Client: The target is the flagellar biosynthesis regulatory protein FlaF from Ahrensia sp. R2A130.

Target sequence: MIMGQFGYAETNANSGKAARAGERALLRQSIDLLKLAKEQGTQSKAAVEAVYFTNRLWTAFIEDLGGEENRLEPTLRANLISIGISILRSTGRIREGDETAIDEIVEVSGIILDGLR

Starting minibinder: MSEKEEFLKEFEKFLEKLEKSGLEEPARAYEEGGFEIYKAMKSDDPEIRRLGLRMQARIAAILLKKKYKQ

Here is the predicted structure of the unmutated complex.
């Protein structure tokens, strides 16, 4: 999974729009994988792939948000880190067979995706 | 009207206020609304915890839109 585009704060409109598009695409991919996982069940190969991708995505987000070069406002960074930690915890619940964790991650990811438009 | 419904009504009022605030005051806005979300995230009720996470995400989405001028 390629995570090099995450976590940076935007100062230039053109580079920022490309970075946001990349982040939106990865969130969309996480959502799509999770929806397939729900269709096939928490024990399925699709669920393993969805959890793996989502976990790597949000781990990278959290690392970039916590980095010294991240230029988002402190409140927004803390808020997004907290969301990311909750999502990572919820992927663990998927591994344990809790299908409702899938719905939770999809809902939250969609809200964040909308904020990146 | 249930406690959940009152929370949602107060939260929607908070979001409207946050939408209208300047970019330089996100910490103040988060502290005003974030305390209730923090309490929801600690609830013994899994549906209340999910509501808290949804609200946290809605706050983040608004702040992201302000940052990027959407």
């Amino acid at each position: 999974m390629i995570m090099g585009q995450f976590g940076y704060a935007e100062t230039n409109a053109n580079s920022g729009k490309a970075a946001r598009a990349g982040e939106r695409a990865l969130l969309r991919q996480s959502i799509d994988l999770l929806k397939l996982a729900k269709e096939q069940g928490t024990q399925s190969k699709a669920a393993v792939e969805a959890v793996y991708f989502t976990n790597r995505l949000w781990t990278a987000f959290i690392e970039d948000l916590g980095g010294e070069e991240n230029r988002l406002e402190p409140t927004l960074r803390a808020n997004l880190i907290s969301i990311g930690i909750s999502i990572l915890r919820s992927t663990g619940r998927i591994r344990e067979g809790d299908e409702t964790a899938i719905d939770e991650i999809v809902e939250v990811s969609g809200i964040i995706l909308d904020g990146l438009r | 009207m249930s406690e959940k419904e009152e929370f949602l009504k107060e939260f929607e009022k908070f979001l409207e206020k946050l939408e209208k605030s300047g970019l330089e005051e996100p910490a103040r806005a988060y502290e005003e609304g974030g305390f209730e979300i923090y309490k929801a995230m600690k609830s013994d009720d899994p549906e209340i915890r999910r509501l808290g996470l949804r609200m946290q995400a809605r706050i983040a989405a608004i702040l992201l839109k302000k940052k990027y001028k959407q």

Consultant: All the structures and outcomes here are computed predictions, untested by experiment.

Client: What does Pro26→Lys + Gln70→Lys do to the binder?

Consultant: Pro26 rests against target Glu73, while Gln70 has no lasting partner. The mutant is predicted to be very harmful, so the starting design remains our template. Neither lysine holds a target contact, though binder Lys65 gains a backbone hydrogen bond to target Gly115. The contacts don't explain so large a drop.

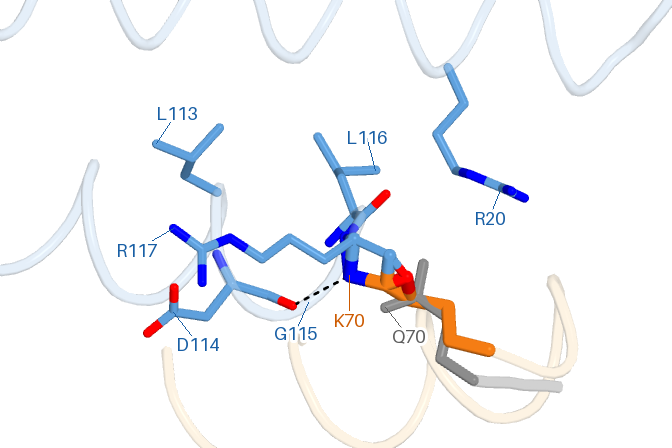
Gln70→Lys, with the old side chain gray, the new one orange, and target residues including Arg20 and Arg117 blue. Throughout, dashed lines are the polar contacts of just the one model drawn; the text follows the consensus of the predictions, so the two can differ.

Client: And Pro26→Ala + Lys67→Ser?

Consultant: Pro26 touches target Glu73, and Lys67 target Leu72. The modelled interface improves, making this the template. Ala26 has no steady contact and Ser67 only grazes the target, but binder Leu23 now meets target Glu73, and binder Ala27 and Glu31 reach target Thr75. The binder's second helix may settle closer.

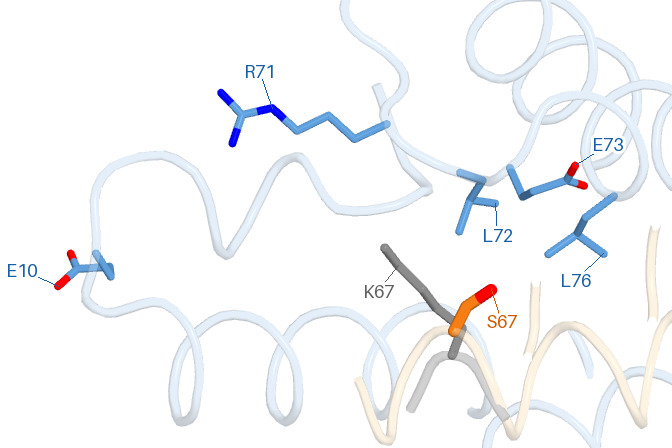
Lys67→Ser beside target Leu72, Glu73 and Leu76.

Client: What about Leu23→Phe + Arg58→Asp?

Consultant: Leu23 lies against target Glu73, and Arg58 against target Ile111. This mutant underperforms in silico. Both replacements keep those partners, but binder Ala27 and Ala60 lose target Thr75 and Leu80, respectively. The ring may shift the second helix, or aspartate may cover isoleucine less well than arginine's long hydrocarbon stem.

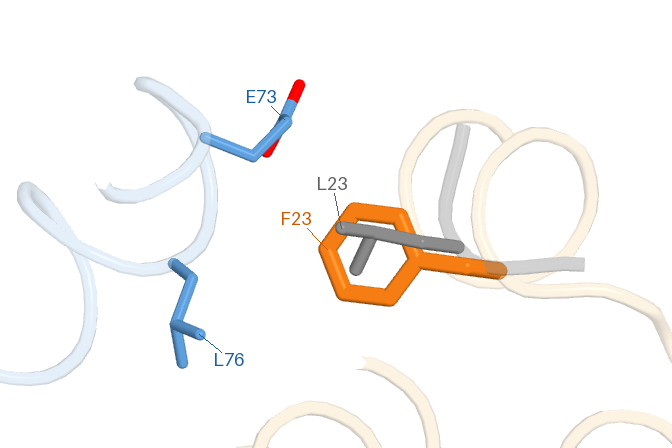
Leu23→Phe near target Glu73 and Leu76.

Client: How does Tyr30→Met + Leu64→Pro fare?

Consultant: Tyr30 contacts target Thr75, while Leu64 nestles among target Leu76, Leu80, Gly115 and Leu116. The mutant is expected to be a far weaker binder, and cannot be placed reliably on the target. Proline probably disrupts the fourth helix while removing a hydrophobic anchor, although methionine's share is unknown.

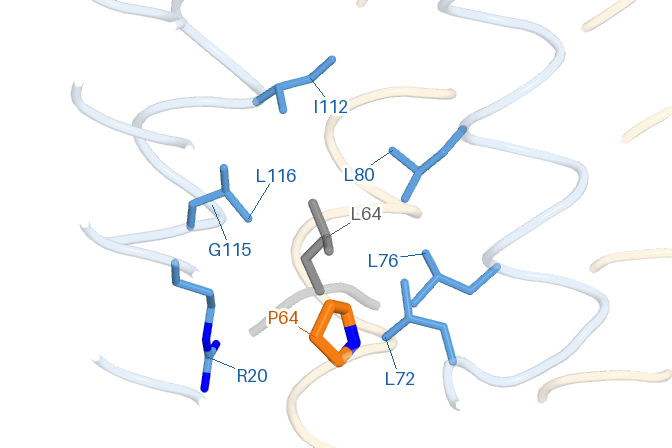
Leu64→Pro among target Leu76, Leu80, Gly115 and Leu116.

Client: What happens with Ala29→Glu + Tyr68→Leu?

Consultant: Ala29 has no stable target contact, and Tyr68 leans on target Arg20 and Leu116. The pair is predicted to be harmless but no advance, so the template stays. Glu29 finds no partner and Leu68 keeps both of tyrosine's, though binder Ala60 loses target Leu80. The aromatic ring seems dispensable.

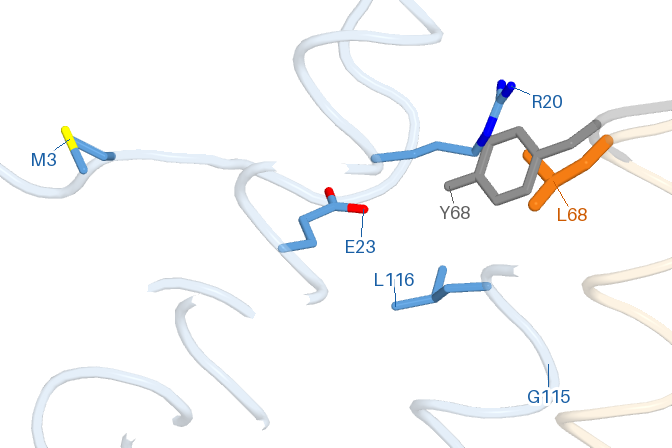
Tyr68→Leu next to target Arg20 and Leu116.

Client: And Arg50→Asn + Ala60→Asn?

Consultant: Arg50 touches target Asp103 and Glu104 and forms a salt bridge with Glu107; Ala60 meets target Leu80. The modelled interface deteriorates sharply. Asn50 retains only Glu104, while Asn60 presses against target Leu76, Asn79, Leu80 and Ile83, and binder Gln56 loses a hydrogen bond to target Asn79. A polar amide may fit poorly in that tight, largely hydrophobic space.

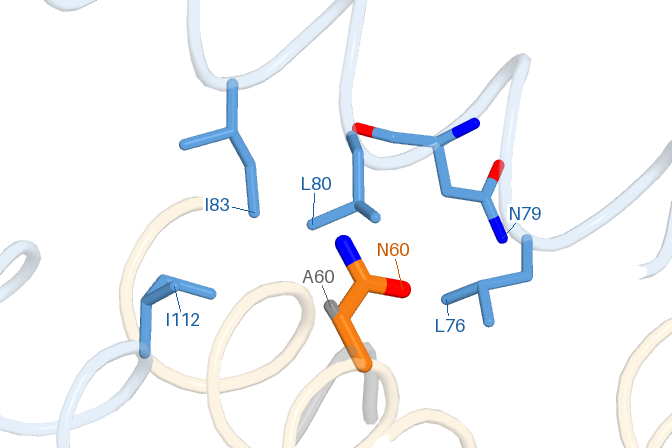
Ala60→Asn amid target Leu76, Asn79, Leu80 and Ile83.

Client: What about Arg50→Ala + Lys65→Arg?

Consultant: Arg50 engages that same acidic patch, and Lys65 sits on target Gly115. This mutant is superior by the score and becomes the template. Ala50 touches only target Glu104, while Arg65 keeps Gly115. The salt bridge from position 50 appears unnecessary, but the contacts don't show which mutation helps, or why.

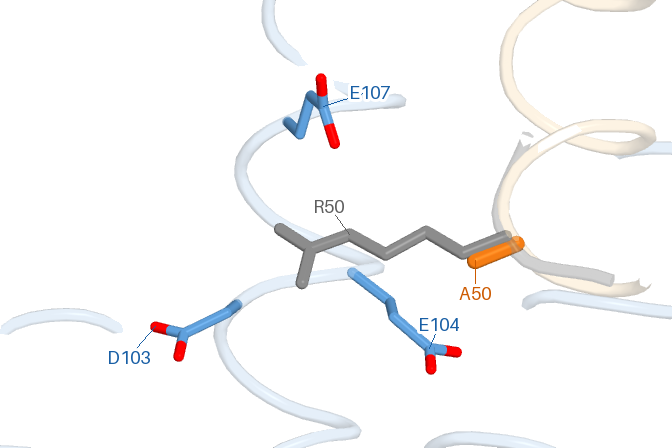
Arg50→Ala facing target Asp103, Glu104 and Glu107.

Client: How about Ala27→Arg + Ala57→Phe?

Consultant: Ala27 adjoins target Glu73 and Thr75, and Ala57 target Ile111. The combination is predicted to be severely harmful, with no dependable bound arrangement. Both alanines sit close to the target, so either bulky replacement could push the proteins apart.

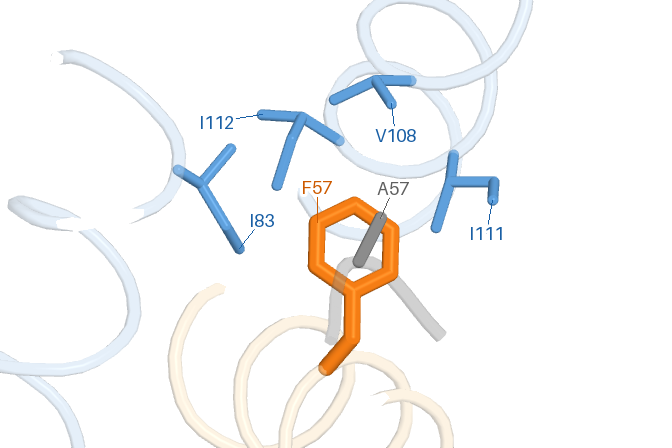
Ala57→Phe near target Ile83, Val108, Ile111 and Ile112.

Client: What does Ala60→Lys + Tyr68→Ser do?

Consultant: Ala60 touches target Leu80, and Tyr68 target Met1, Arg20 and Leu116. The mutant underperforms badly in silico, and its position on the target is uncertain. Burying a long, charged lysine among hydrophobic residues is a plausible cause, consistent with the asparagine result there.

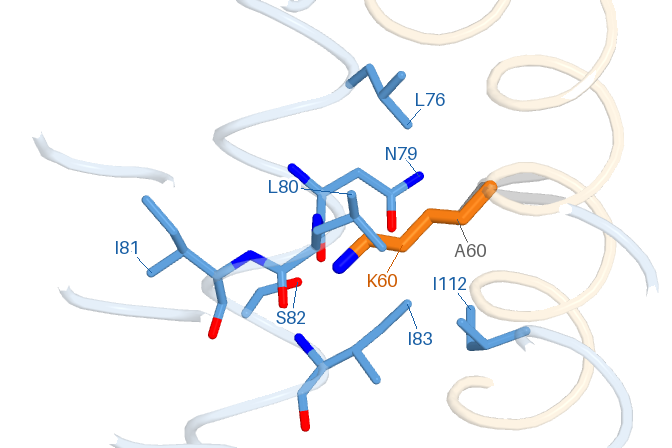
Ala60→Lys, laid onto the earlier design's pose, near target Leu76, Leu80 and Ile83.

Client: And Tyr38→Ile + Tyr68→Ser?

Consultant: Tyr38, in the third helix, meets target Ser82, and Tyr68 has the partners just named. This is expected to be a stronger binder, and it becomes the template. Ile38 merely brushes Ser82, and Ser68 skims target Arg20 and Arg117. Binder Leu64 gains a backbone hydrogen bond to Arg20, perhaps using room the ring vacates, though binder Arg65 now approaches the similarly charged Arg117. Neither mutation earns sole credit, but Ser68's presence here points to Lys60 as the previous mutant's problem.

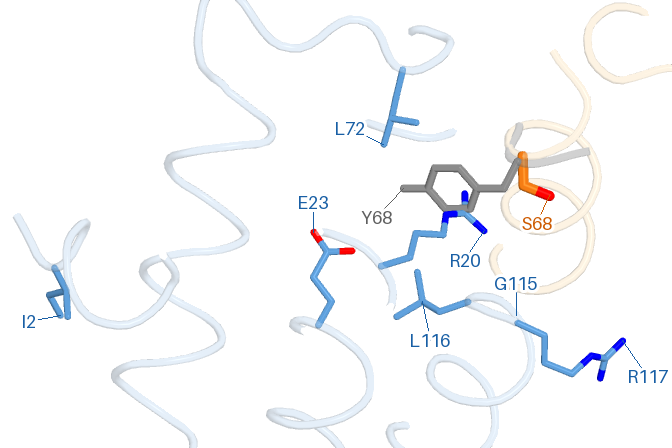
Tyr68→Ser beside target Arg20, Leu116 and Arg117.

Client: What happens with Leu23→Phe + Glu31→Asp?

Consultant: Leu23 contacts target Glu73, and Glu31 hydrogen-bonds to target Thr75. The mutant is inferior by the score. Both interactions survive, and binder Ser67 gains a hydrogen bond to target Arg20, so the contacts offer little explanation. Phe23 now features in two setbacks, which is suggestive without isolating it.

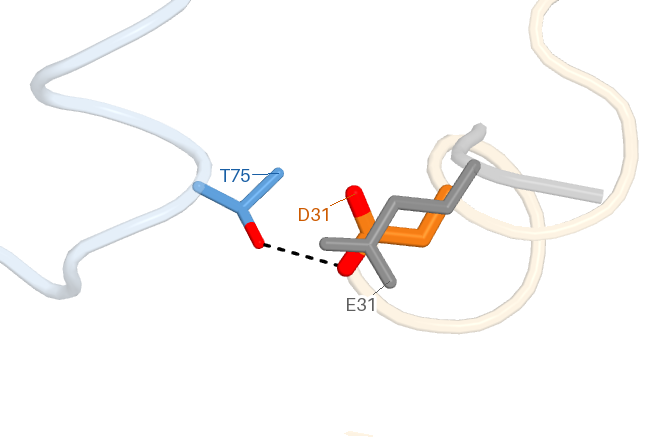
Glu31→Asp next to target Thr75.

Client: How does Arg58→Lys + Ser67→Gln fare?

Consultant: Arg58 covers target Ile111, while Ser67 lightly touches target Arg20, Leu72 and Leu76. The modelled interface deteriorates. Lys58 keeps Ile111, and Gln67 lies on Leu72 and hydrogen-bonds to the backbone of target Glu73. However, binder Gln56 loses its hydrogen bond to target Ser82, which may outweigh those gains.

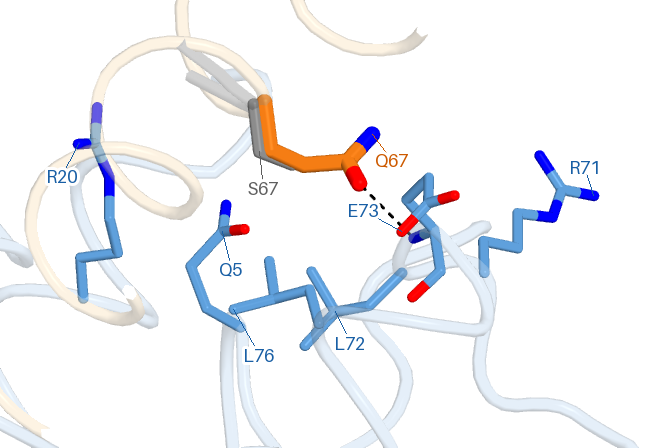
Ser67→Gln near target Arg20, Leu72 and Glu73.

Client: What about Ala50→Leu + Ser68→Gly?

Consultant: Ala50 meets target Glu104, and Ser68 just reaches target Arg20 and Arg117. The pair is predicted to be harmful. Leu50 adds no partner, and Gly68 only grazes Arg20. Leucine may gain little beside an acidic surface, while glycine may loosen the helix end.

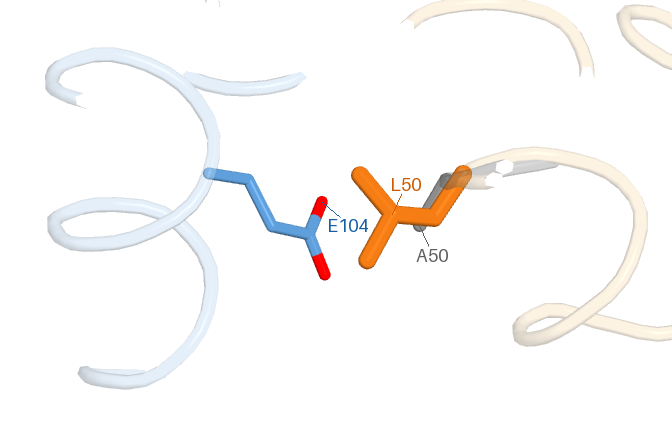
Ala50→Leu facing target Glu104.

Client: And Tyr30→Glu + Arg65→Tyr?

Consultant: Tyr30 rests on target Thr75, and Arg65 on target Gly115, near Arg117. By the score, this mutant is far inferior. Glu30 keeps Thr75, and Tyr65 makes a backbone hydrogen bond with Gly115 and touches Arg117. Yet binder Ala27 and Glu31 lose their packing against Thr75, and binder Met41 leaves target Ser82. Tyr30's ring may help position those helices.

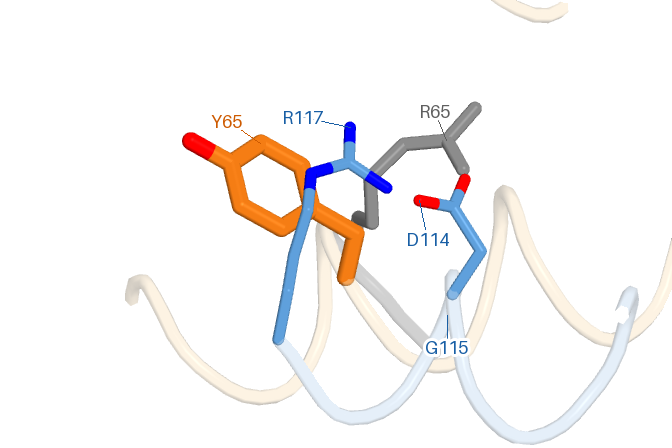
Arg65→Tyr beside target Asp114, Gly115 and Arg117.

Client: What does Met41→Thr + Leu63→Glu do?

Consultant: Met41 contacts target Ser82, and Leu63 target Leu76. A much weaker binder is expected. Thr41 has no steady partner, and although Glu63 still meets Leu76, binder Leu23, Ala27 and Tyr30 lose their hold on target Glu73 and Thr75. New hydrogen bonds elsewhere apparently don't compensate. A charge against leucine probably unsettles the neighboring packing.

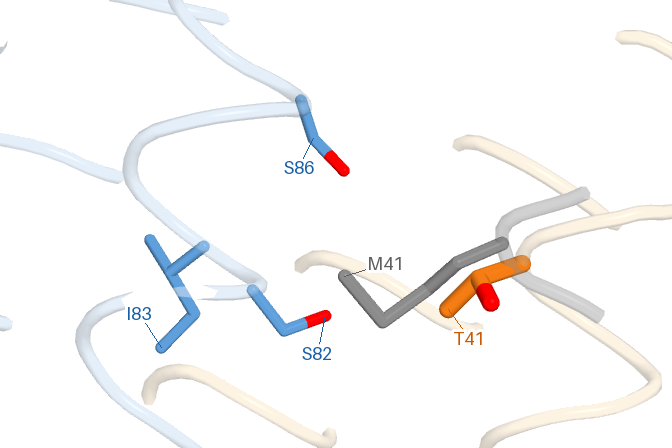
Met41→Thr near target Ser82, Ile83 and Ser86.

Client: How about Leu63→Asp + Arg65→Trp?

Consultant: Leu63 lies against target Leu76, and Arg65 against target Gly115. The modelled interface deteriorates greatly. Asp63 stays on Leu76 and Trp65 forms a backbone hydrogen bond with Gly115, but the same second-helix contacts vanish. That repetition suggests an acid is poorly tolerated at position 63, though tryptophan may contribute.

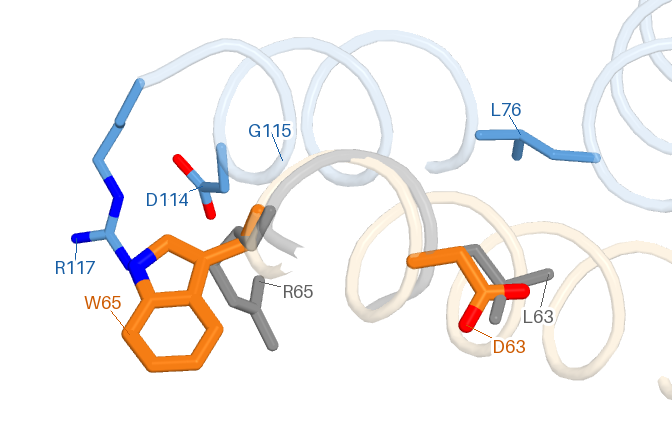
Leu63→Asp + Arg65→Trp with target Leu76, Gly115 and Arg117.

Client: Which design comes out best overall?

Consultant: The template carrying Pro26→Ala + Tyr38→Ile + Arg50→Ala + Lys65→Arg + Lys67→Ser + Tyr68→Ser. It far outperforms the start in silico, and its interface is confidently predicted.

Final sequence: MSEKEEFLKEFEKFLEKLEKSGLEEAARAYEEGGFEIIKAMKSDDPEIRALGLRMQARIAAILLRKSSKQ

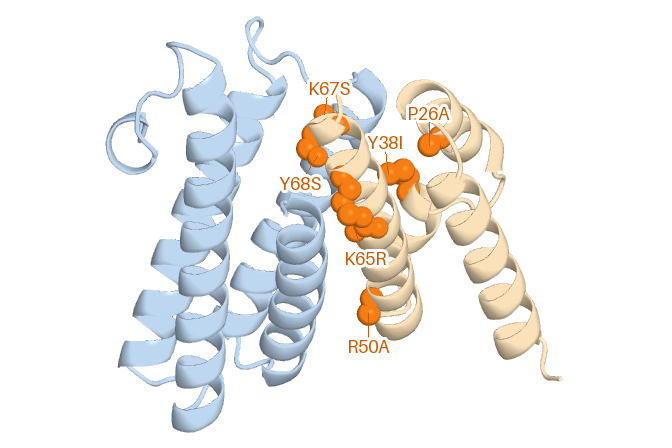
The final complex, with the target pale blue, the binder pale orange, and side chains that differ from the start as orange spheres.

Client: So what does this target want from a binder?

Consultant: The predictions favor a hydrophobic face on the binder's fourth helix: Leu53 against target Ile83 and Val108, Leu63 against target Leu76, and Leu64 among target Leu76, Leu80 and Leu116. Small alanines suit binder positions 57, 60 and 61, with Arg58 lying over target Ile111. Binder Gln56 adds hydrogen bonds to target Asn79 and Ser82, and binder Arg54 a salt bridge to target Glu107. Positions 53, 54, 56 and 61 are never varied, so their roles rest on modelled contacts alone.

Alongside, the predictions favor binder Leu23 on target Glu73, binder Ala27, Tyr30 and Glu31 around target Thr75, and binder Met41 on target Ser82. Alanine at binder position 50 and serines at 67 and 68 suffice at the edges.

They disfavor acids at binder position 63, proline at 64, larger polar residues at 60, and bulk at 23, 27 or 57, although paired mutations make each assignment an inference. Extra contacts alone don't ensure a better prediction, especially when existing ones are lost.